The target is a sensor histidine kinase from Streptococcus uberis.

Target sequence, possibly a single domain: MLYTKLENNFQETPFVALDLNQVTKQVIGDTYEVIEDHAIDLEIVLADKALVMQGNKEQIYRLLENLLLNACYHNEKGSKVSISSKEDKKTIYLWVSGNGKKIRSFKLR

Starting nanobody, numbered sequentially along the chain: EVQLVESGGGLVQPGRSLTLSCAASGFTVSSSIMTWYRQAPGKQRELVAFIFEERTYYADSVKGRFTISRDNAKNSIYLQMNSLRPEDTALYYCAALPLDLGRVGEKDRYWGQGTQVTVSS

The predicted pose of the binder on its target:
């Protein structure tokens, strides 16, 4: 298992204001060489404005990092991986998809 | 319209230095993953370095010899190449993935035409 479930960690750490799109960009930047080395066709579909939410920044960062690295290491060369976020009313959604199929989705209110 | 224009390539002797420039228009380099790639004849394109915000990365083959930098006022990136070796001979490309858009994928990556670097005695 290449990542840790975040549910347990949310209970131990105080929530702070964070911008989900900014955290996502940080993770992409920190993992880009792995994405390129595995020839992943990365698609990023982020809301065109800040998605401010309360949450544990470190755990959300690690969630995204684990999902991206898993997609790189466990899919064949040239796989398409999509990361999408949006806000719908009071709910923030995050999706990770591989080759057109949703791998994971989260409600991150 | 988006453009990336590389310059600064040339023929140099081993051990010498070159600085490559990539001038961008139609998007902002400070909001983008900006990358240098190179491709030697008969070889696959390889990642040389990238810069995004405060982060830089270098391939192992160039680490310690090459430095990527960004000038936001000129909307440009640079690759300082020191201690050049014959194996650095390649066509060097600037590429950009703008992350300030609401949707960004591989089809939204922009490429320059490349600048040739030749390291030879």
């Amino acid at each position: 298992m290449l990542y840790t479930k975040l549910e347990n960690n949310f209970q131990e750490t105080p929530f702070v204001a964070l911008d989900l799109n900014q955290v996502t960009k940080q993770v992409i930047g920190d993992t880009y060489e792995v994405i390129e080395d595995h020839a992943i066709d990365l698609e990023i579909v982020l809301a065109d404005k800040a998605l401010v939410m309360q949450g544990n920044k470190e755990q959300i960062y690690r969630l995204l990092e684990n999902l991206l690295l898993n997609a790189c290491y466990h899919n064949e060369k040239g796989s398409k991986v999509s990361i999408s976020s949006k806000e719908d009313k009071k709910t923030i959604y995050l999706w990770v998809s591989g080759n057109g199929k949703k791998i994971r989705s989260f409600k991150l209110r | 319209e988006v453009q990336l224009v590389e310059s600064g390539g040339g023929l140099v002797q081993p051990g010498r230095s070159l600085t490559l420039s990539c001038a961008a228009s139609g998007f902002t380099v400070s909001s983008s993953i900006m990358t240098w790639y190179r491709q030697a004849p008969g070889k696959q394109r390889e990642l040389v370095a990238f810069i995004f915000e405060e982060r830089t990365y270098y391939a192992d083959s160039v680490k310690g010899r090459f430095t990527i930098s960004r000038d936001n006022a000129k909307n440009s990136i640079y690759l300082q190449m020191n201690s050049l070796r014959p194996e650095d001979t390649a066509l060097y490309y600037c590429a950009a993935l703008p992350l300030d858009l609401g949707r960004v994928g591989e089809k939204d990556r922009y490429w320059g035409q490349g600048t040739q670097v030749t390291v030879s005695s």

Nothing here was measured: all structures and outcomes are computed predictions.

Under F52->Y in the binder's CDR2, the interface is predicted to be about as strong as that of the starting design, which remains the baseline. F52 rests against target K25 and G29, whereas tyrosine keeps only the G29 contact. Retaining the aromatic ring may be enough here.

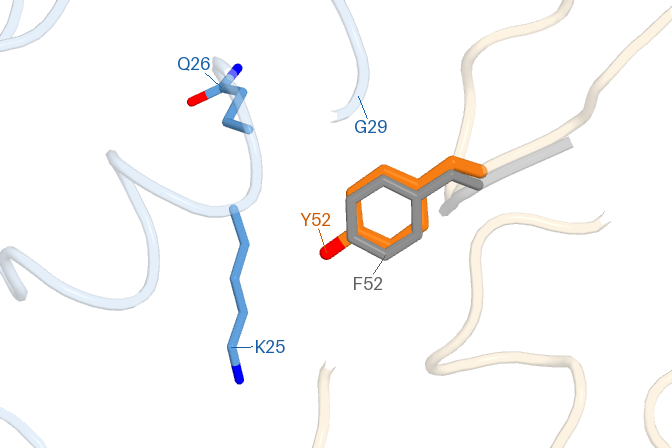
F52->Y, with the old side chain in gray, the new one in orange and target K25, Q26 and G29 in blue. Dashes in these pictures mark polar contacts in a single prediction; the text counts only contacts that most of the models share.

Carrying R109->Y in CDR3, the binder is predicted to bind worse than the baseline. R109 forms a hydrogen bond with target Y32 and a salt bridge with target E36. Tyrosine cannot supply the positive charge, a plausible cause, although the variant cannot be placed reliably on the target. R109 stays.

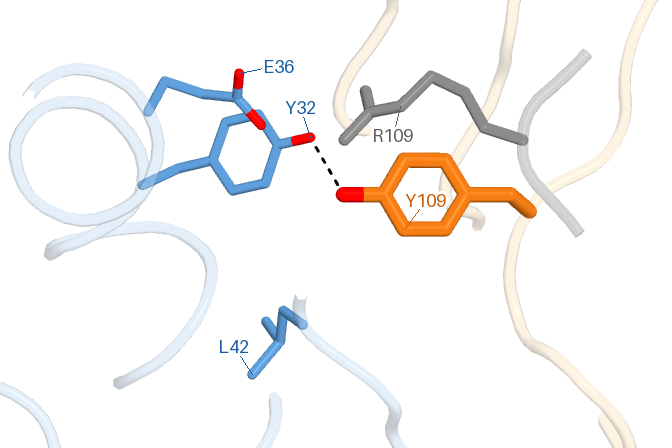
R109->Y beside target Y32, E36 and L42.

The predicted binding verdict on E106->T in CDR3 is a large improvement. E106 holds a negative charge near two others, target E36 and D41. Threonine removes it, hydrogen-bonds to the backbone of target I40 and L42, and pairs its own backbone with that of L42. Binder K107 also settles against target D41. Relief from repulsion probably lets the loop lie along the target's strand, and this variant becomes the baseline.

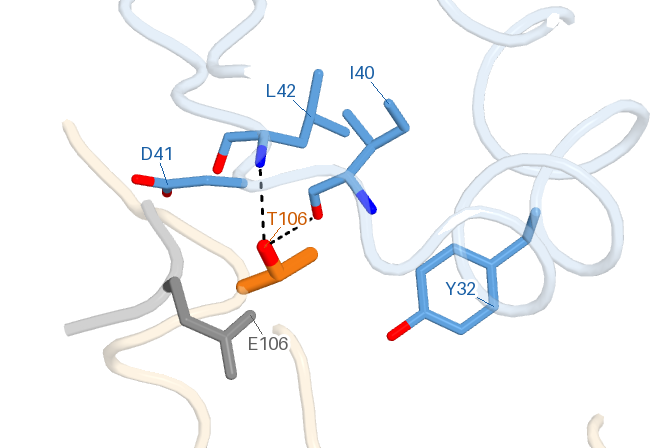
E106->T with target Y32, I40, D41 and L42.

Under R55->K/V104->I/T106->Y, the interface is expected to become far weaker. In CDR2, K55 keeps a salt bridge to target E33 and adds one to D30, while losing a hydrogen bond to G29. In CDR3, I104 touches target V45 instead of pairing with the I44 backbone, and bulky Y106 loses threonine's hydrogen bonds. Binder G102 and K107 also let go of target L46 and D41. Disrupted strand pairing is the likely cause, though no single change can be blamed. None is kept.

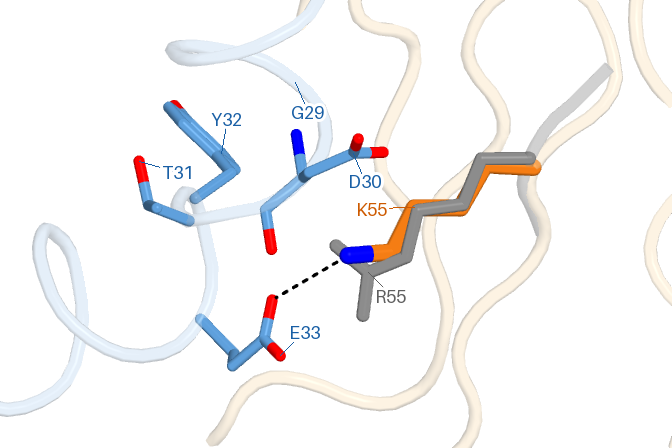
R55->K near target G29, D30 and E33.

Carrying F52->D, the binder is predicted to bind far worse than the baseline. The ring's packing on target K25 and G29 gives way to glancing contact with G29 and D30. Binder L99 also loses its hydrogen bond to target K25, and binder V104 its packing on target I44. A short, acidic side chain probably fills this space poorly and repels D30, so F52 stays.

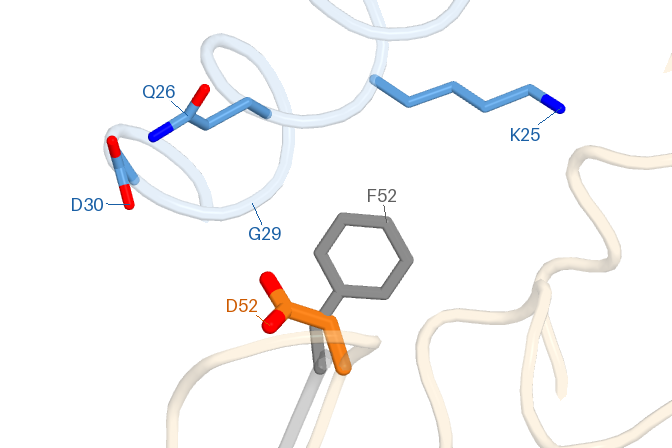
F52->D among target K25, Q26, G29 and D30.

For L99->D/G102->F/T106->S, all in CDR3, the computed verdict is much worse binding. In the baseline, these positions hydrogen-bond to target K25, to L46, and to I40 and L42, respectively. The variant has no dependable modelled placement, so contacts cannot show which change does the damage. All three are dropped.

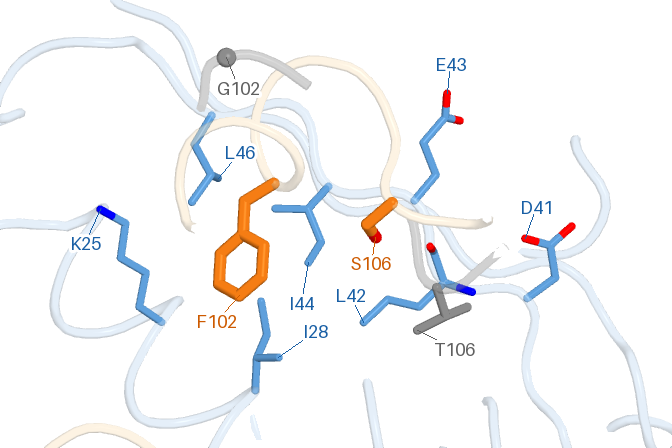
G102->F/T106->S, with the variant laid onto the baseline's pose, near target D41, L42, I44 and L46.

Under L99->P, the modelled interface becomes weaker. L99 lies against target K25 and shares a backbone hydrogen bond with it, while proline touches target I44 instead. Binder T106 gains packing on target Y32 and L42, but binder G102 loses its backbone bond to target L46. Proline's rigid ring may reshape the loop, and the change is discarded.

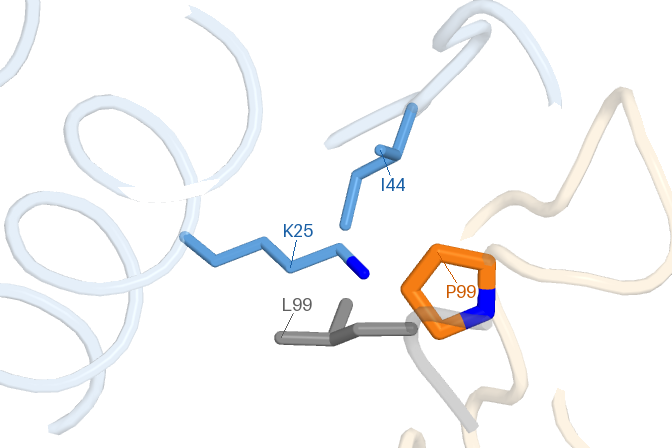
L99->P with target K25 and I44.

Carrying L99->I, the binder is expected to bind much like the baseline. Isoleucine still leans on target K25, though the hydrogen bond is gone. Taken with the proline result, this suggests that the bond matters less than the packing or the loop's shape. The baseline keeps L99.

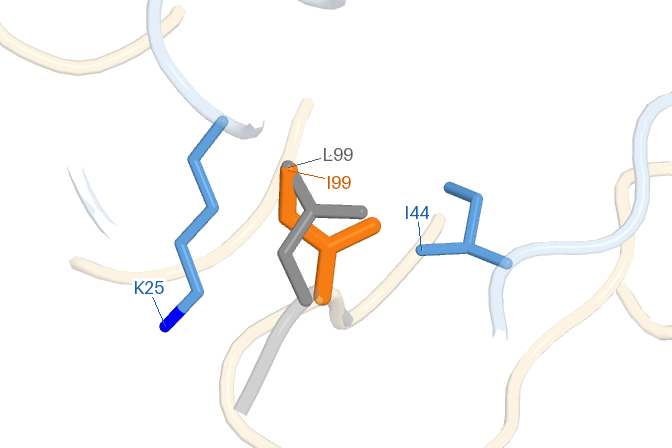
L99->I with target K25 and I44.

The predicted verdict on R109->Y, now in a binder with T106, is far worse binding. Tyrosine hydrogen-bonds to target Y32 and packs against it, and binder T106 gains packing on target L42, but the salt bridge to target E36 disappears. Extra packing apparently cannot replace that charge pair, so arginine remains.

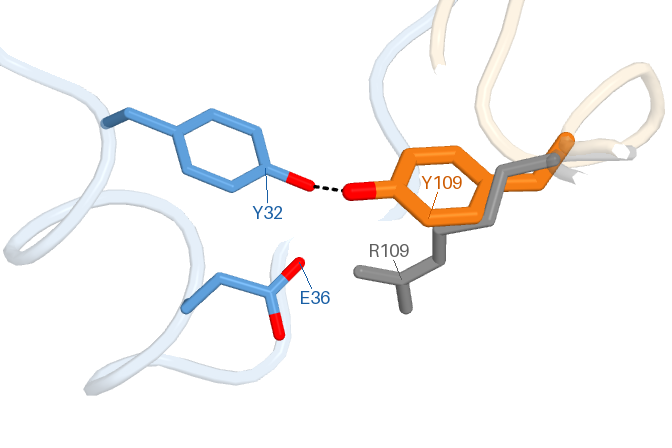
R109->Y next to target Y32 and E36.

Under G102->V, the interface is predicted to become stronger. Valine preserves the backbone pairing with target L46 and reaches target D48 with a side chain that glycine lacks. This added contact at the end of the strand plausibly explains the gain, and V102 joins the baseline.

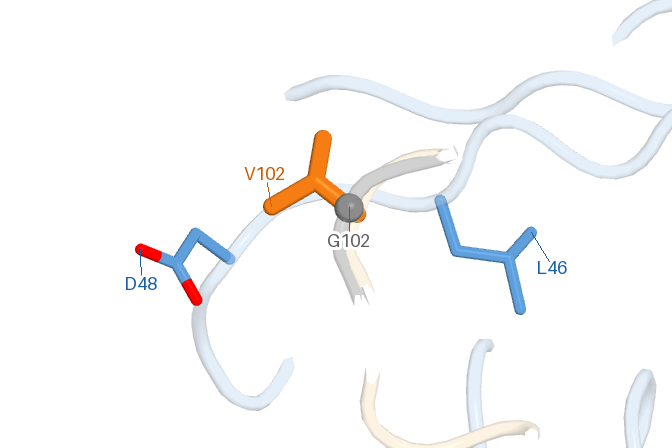
G102->V beside target L46 and D48.

Carrying K107->E in CDR3, the binder is computed to bind about as well as the baseline. Both residues lie against target D41, but lysine's salt bridge is replaced by two neighboring negative charges. The contacts do not explain why this costs so little. K107 is retained.

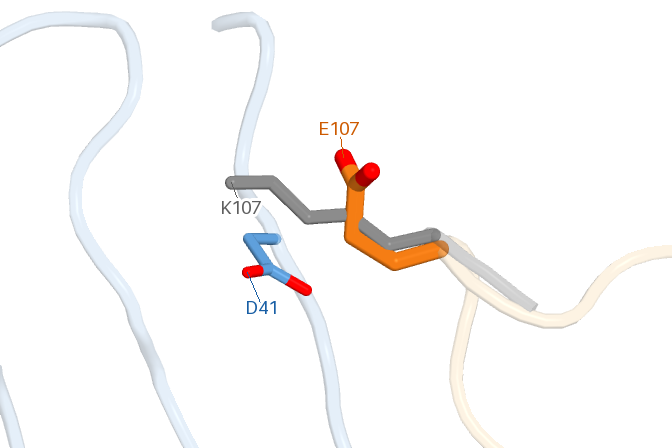
K107->E next to target D41.

For F52->Y/T56->I/G105->S, the verdict is improved predicted binding. In CDR2, Y52 keeps contact with target K25 but not G29, and position 56 makes no lasting target contact before or after. In CDR3, S105 rests on target E43, which glycine only grazes. Binder R55 loses its hydrogen bonds to the backbone of target G29 and D30. The serine contact may help, but no trial isolates it, and all three changes enter the baseline together.

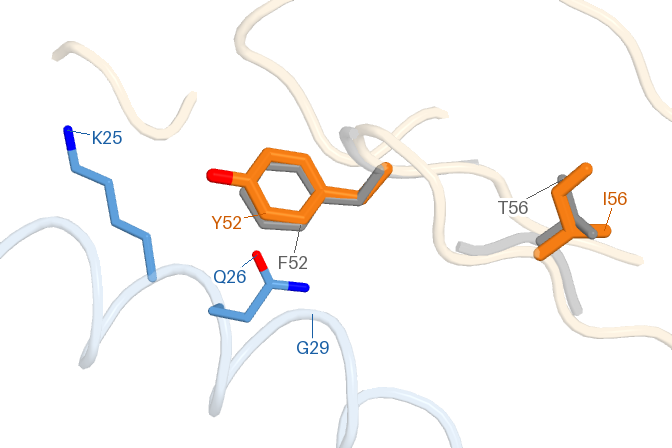
F52->Y/T56->I with target K25, Q26 and G29.

Under E54->N in CDR2, the interface is expected to become neither stronger nor weaker. E54 only brushes target Q26, and asparagine finds no steady partner, so the position seems peripheral. The baseline is unchanged.

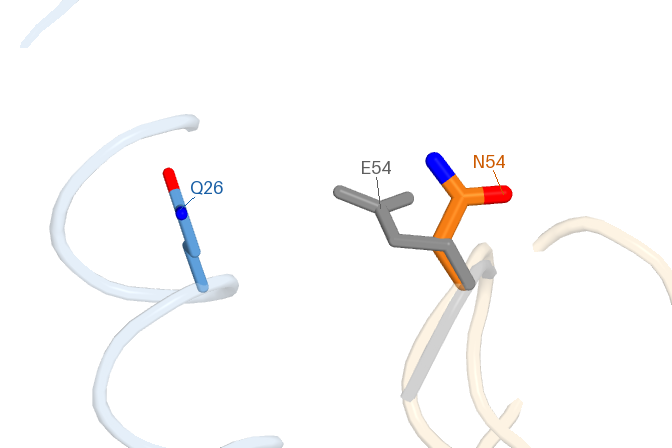
E54->N near target Q26.

Carrying R55->K alone, the binder is predicted to bind like the baseline. Arginine packs against target D30 and forms salt bridges with D30 and E33. Lysine keeps the E33 bridge and hydrogen-bonds to the D30 backbone. Either positive side chain appears to suit this acidic stretch of helix, hinting that the earlier loss under R55->K/V104->I/T106->Y arose in CDR3. R55 stays.

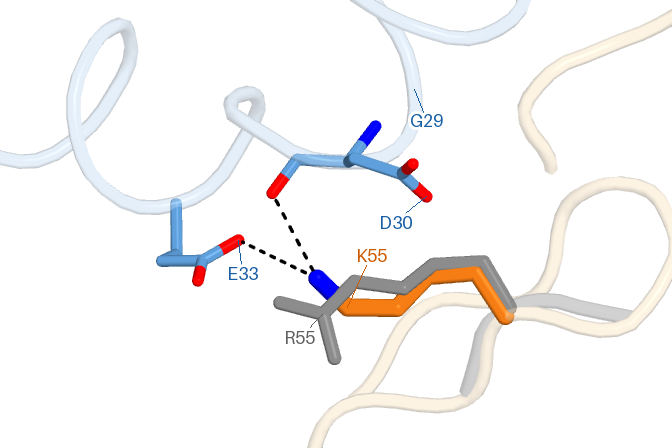
R55->K with target G29, D30 and E33.

The computed verdict on S105->I is worse binding. Both side chains rest on target E43, and binder R55 even regains its hydrogen bonds to the backbone of target G29 and D30, so the contacts leave the loss unexplained. A bulky hydrophobic group may simply suit this charged surface less well. Serine is kept.

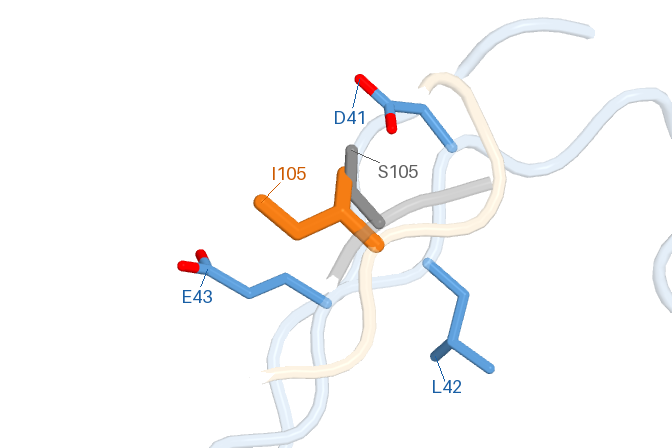
S105->I alongside target D41, L42 and E43.

Under I33->T/F50->Y/Y57->K, the interface is predicted to become far weaker. In CDR1, T33 still touches target Y32. In CDR2, Y50 gives up phenylalanine's packing on target Y32 and E33 and merely skims G29 and D30, while K57 trades packing on target E33 for a salt bridge. Binder framework residue L47 also loses contact with target E36. Poorer packing over the helix probably outweighs the new charge pair, though the three effects cannot be separated. None is carried forward.

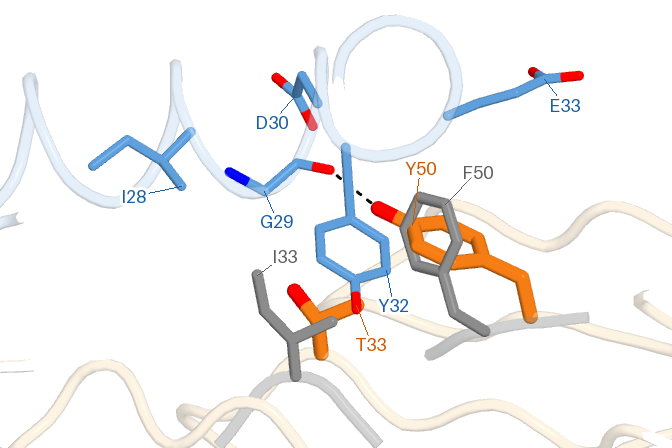
I33->T/F50->Y with target G29, D30, Y32 and E33.

The best design overall carries F52->Y/T56->I/G102->V/G105->S/E106->T. Its interface is modelled with confidence, and it is predicted to bind far better than the starting nanobody.

Final sequence: EVQLVESGGGLVQPGRSLTLSCAASGFTVSSSIMTWYRQAPGKQRELVAFIYEERIYYADSVKGRFTISRDNAKNSIYLQMNSLRPEDTALYYCAALPLDLVRVSTKDRYWGQGTQVTVSS

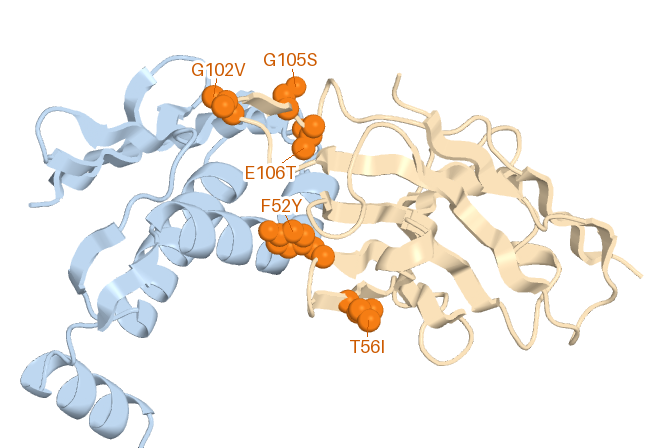
The whole final complex, with the target in pale blue, the binder in pale orange and the side chains that differ from the start as orange spheres.

Against this target, the predictions favor a CDR3 that runs along the target's strand, with binder positions 102, 104 and 106 pairing backbone to backbone with target L46, I44 and L42. Valine suits 102 and 104, a small residue such as serine suits 105, and neutral, hydrogen-bonding threonine at 106 gives the largest gain.

On the target's helix, they favor an aromatic ring at binder position 52 and leucine or isoleucine at 99, both near target K25. Positive side chains meet the helix's acidic residues: arginine at 109 for target E36, and arginine or lysine at 55 for target D30 and E33. Binder I33, F50 and Y57, varied only as a group, seem best kept for their packing over target Y32 and E33. Binder positions 54 and 107 tolerate the changes tried. The predictions argue against acidic residues at 52 or 106, proline at 99, isoleucine at 105, tyrosine at 109, and combinations that pull CDR3 away from the strand.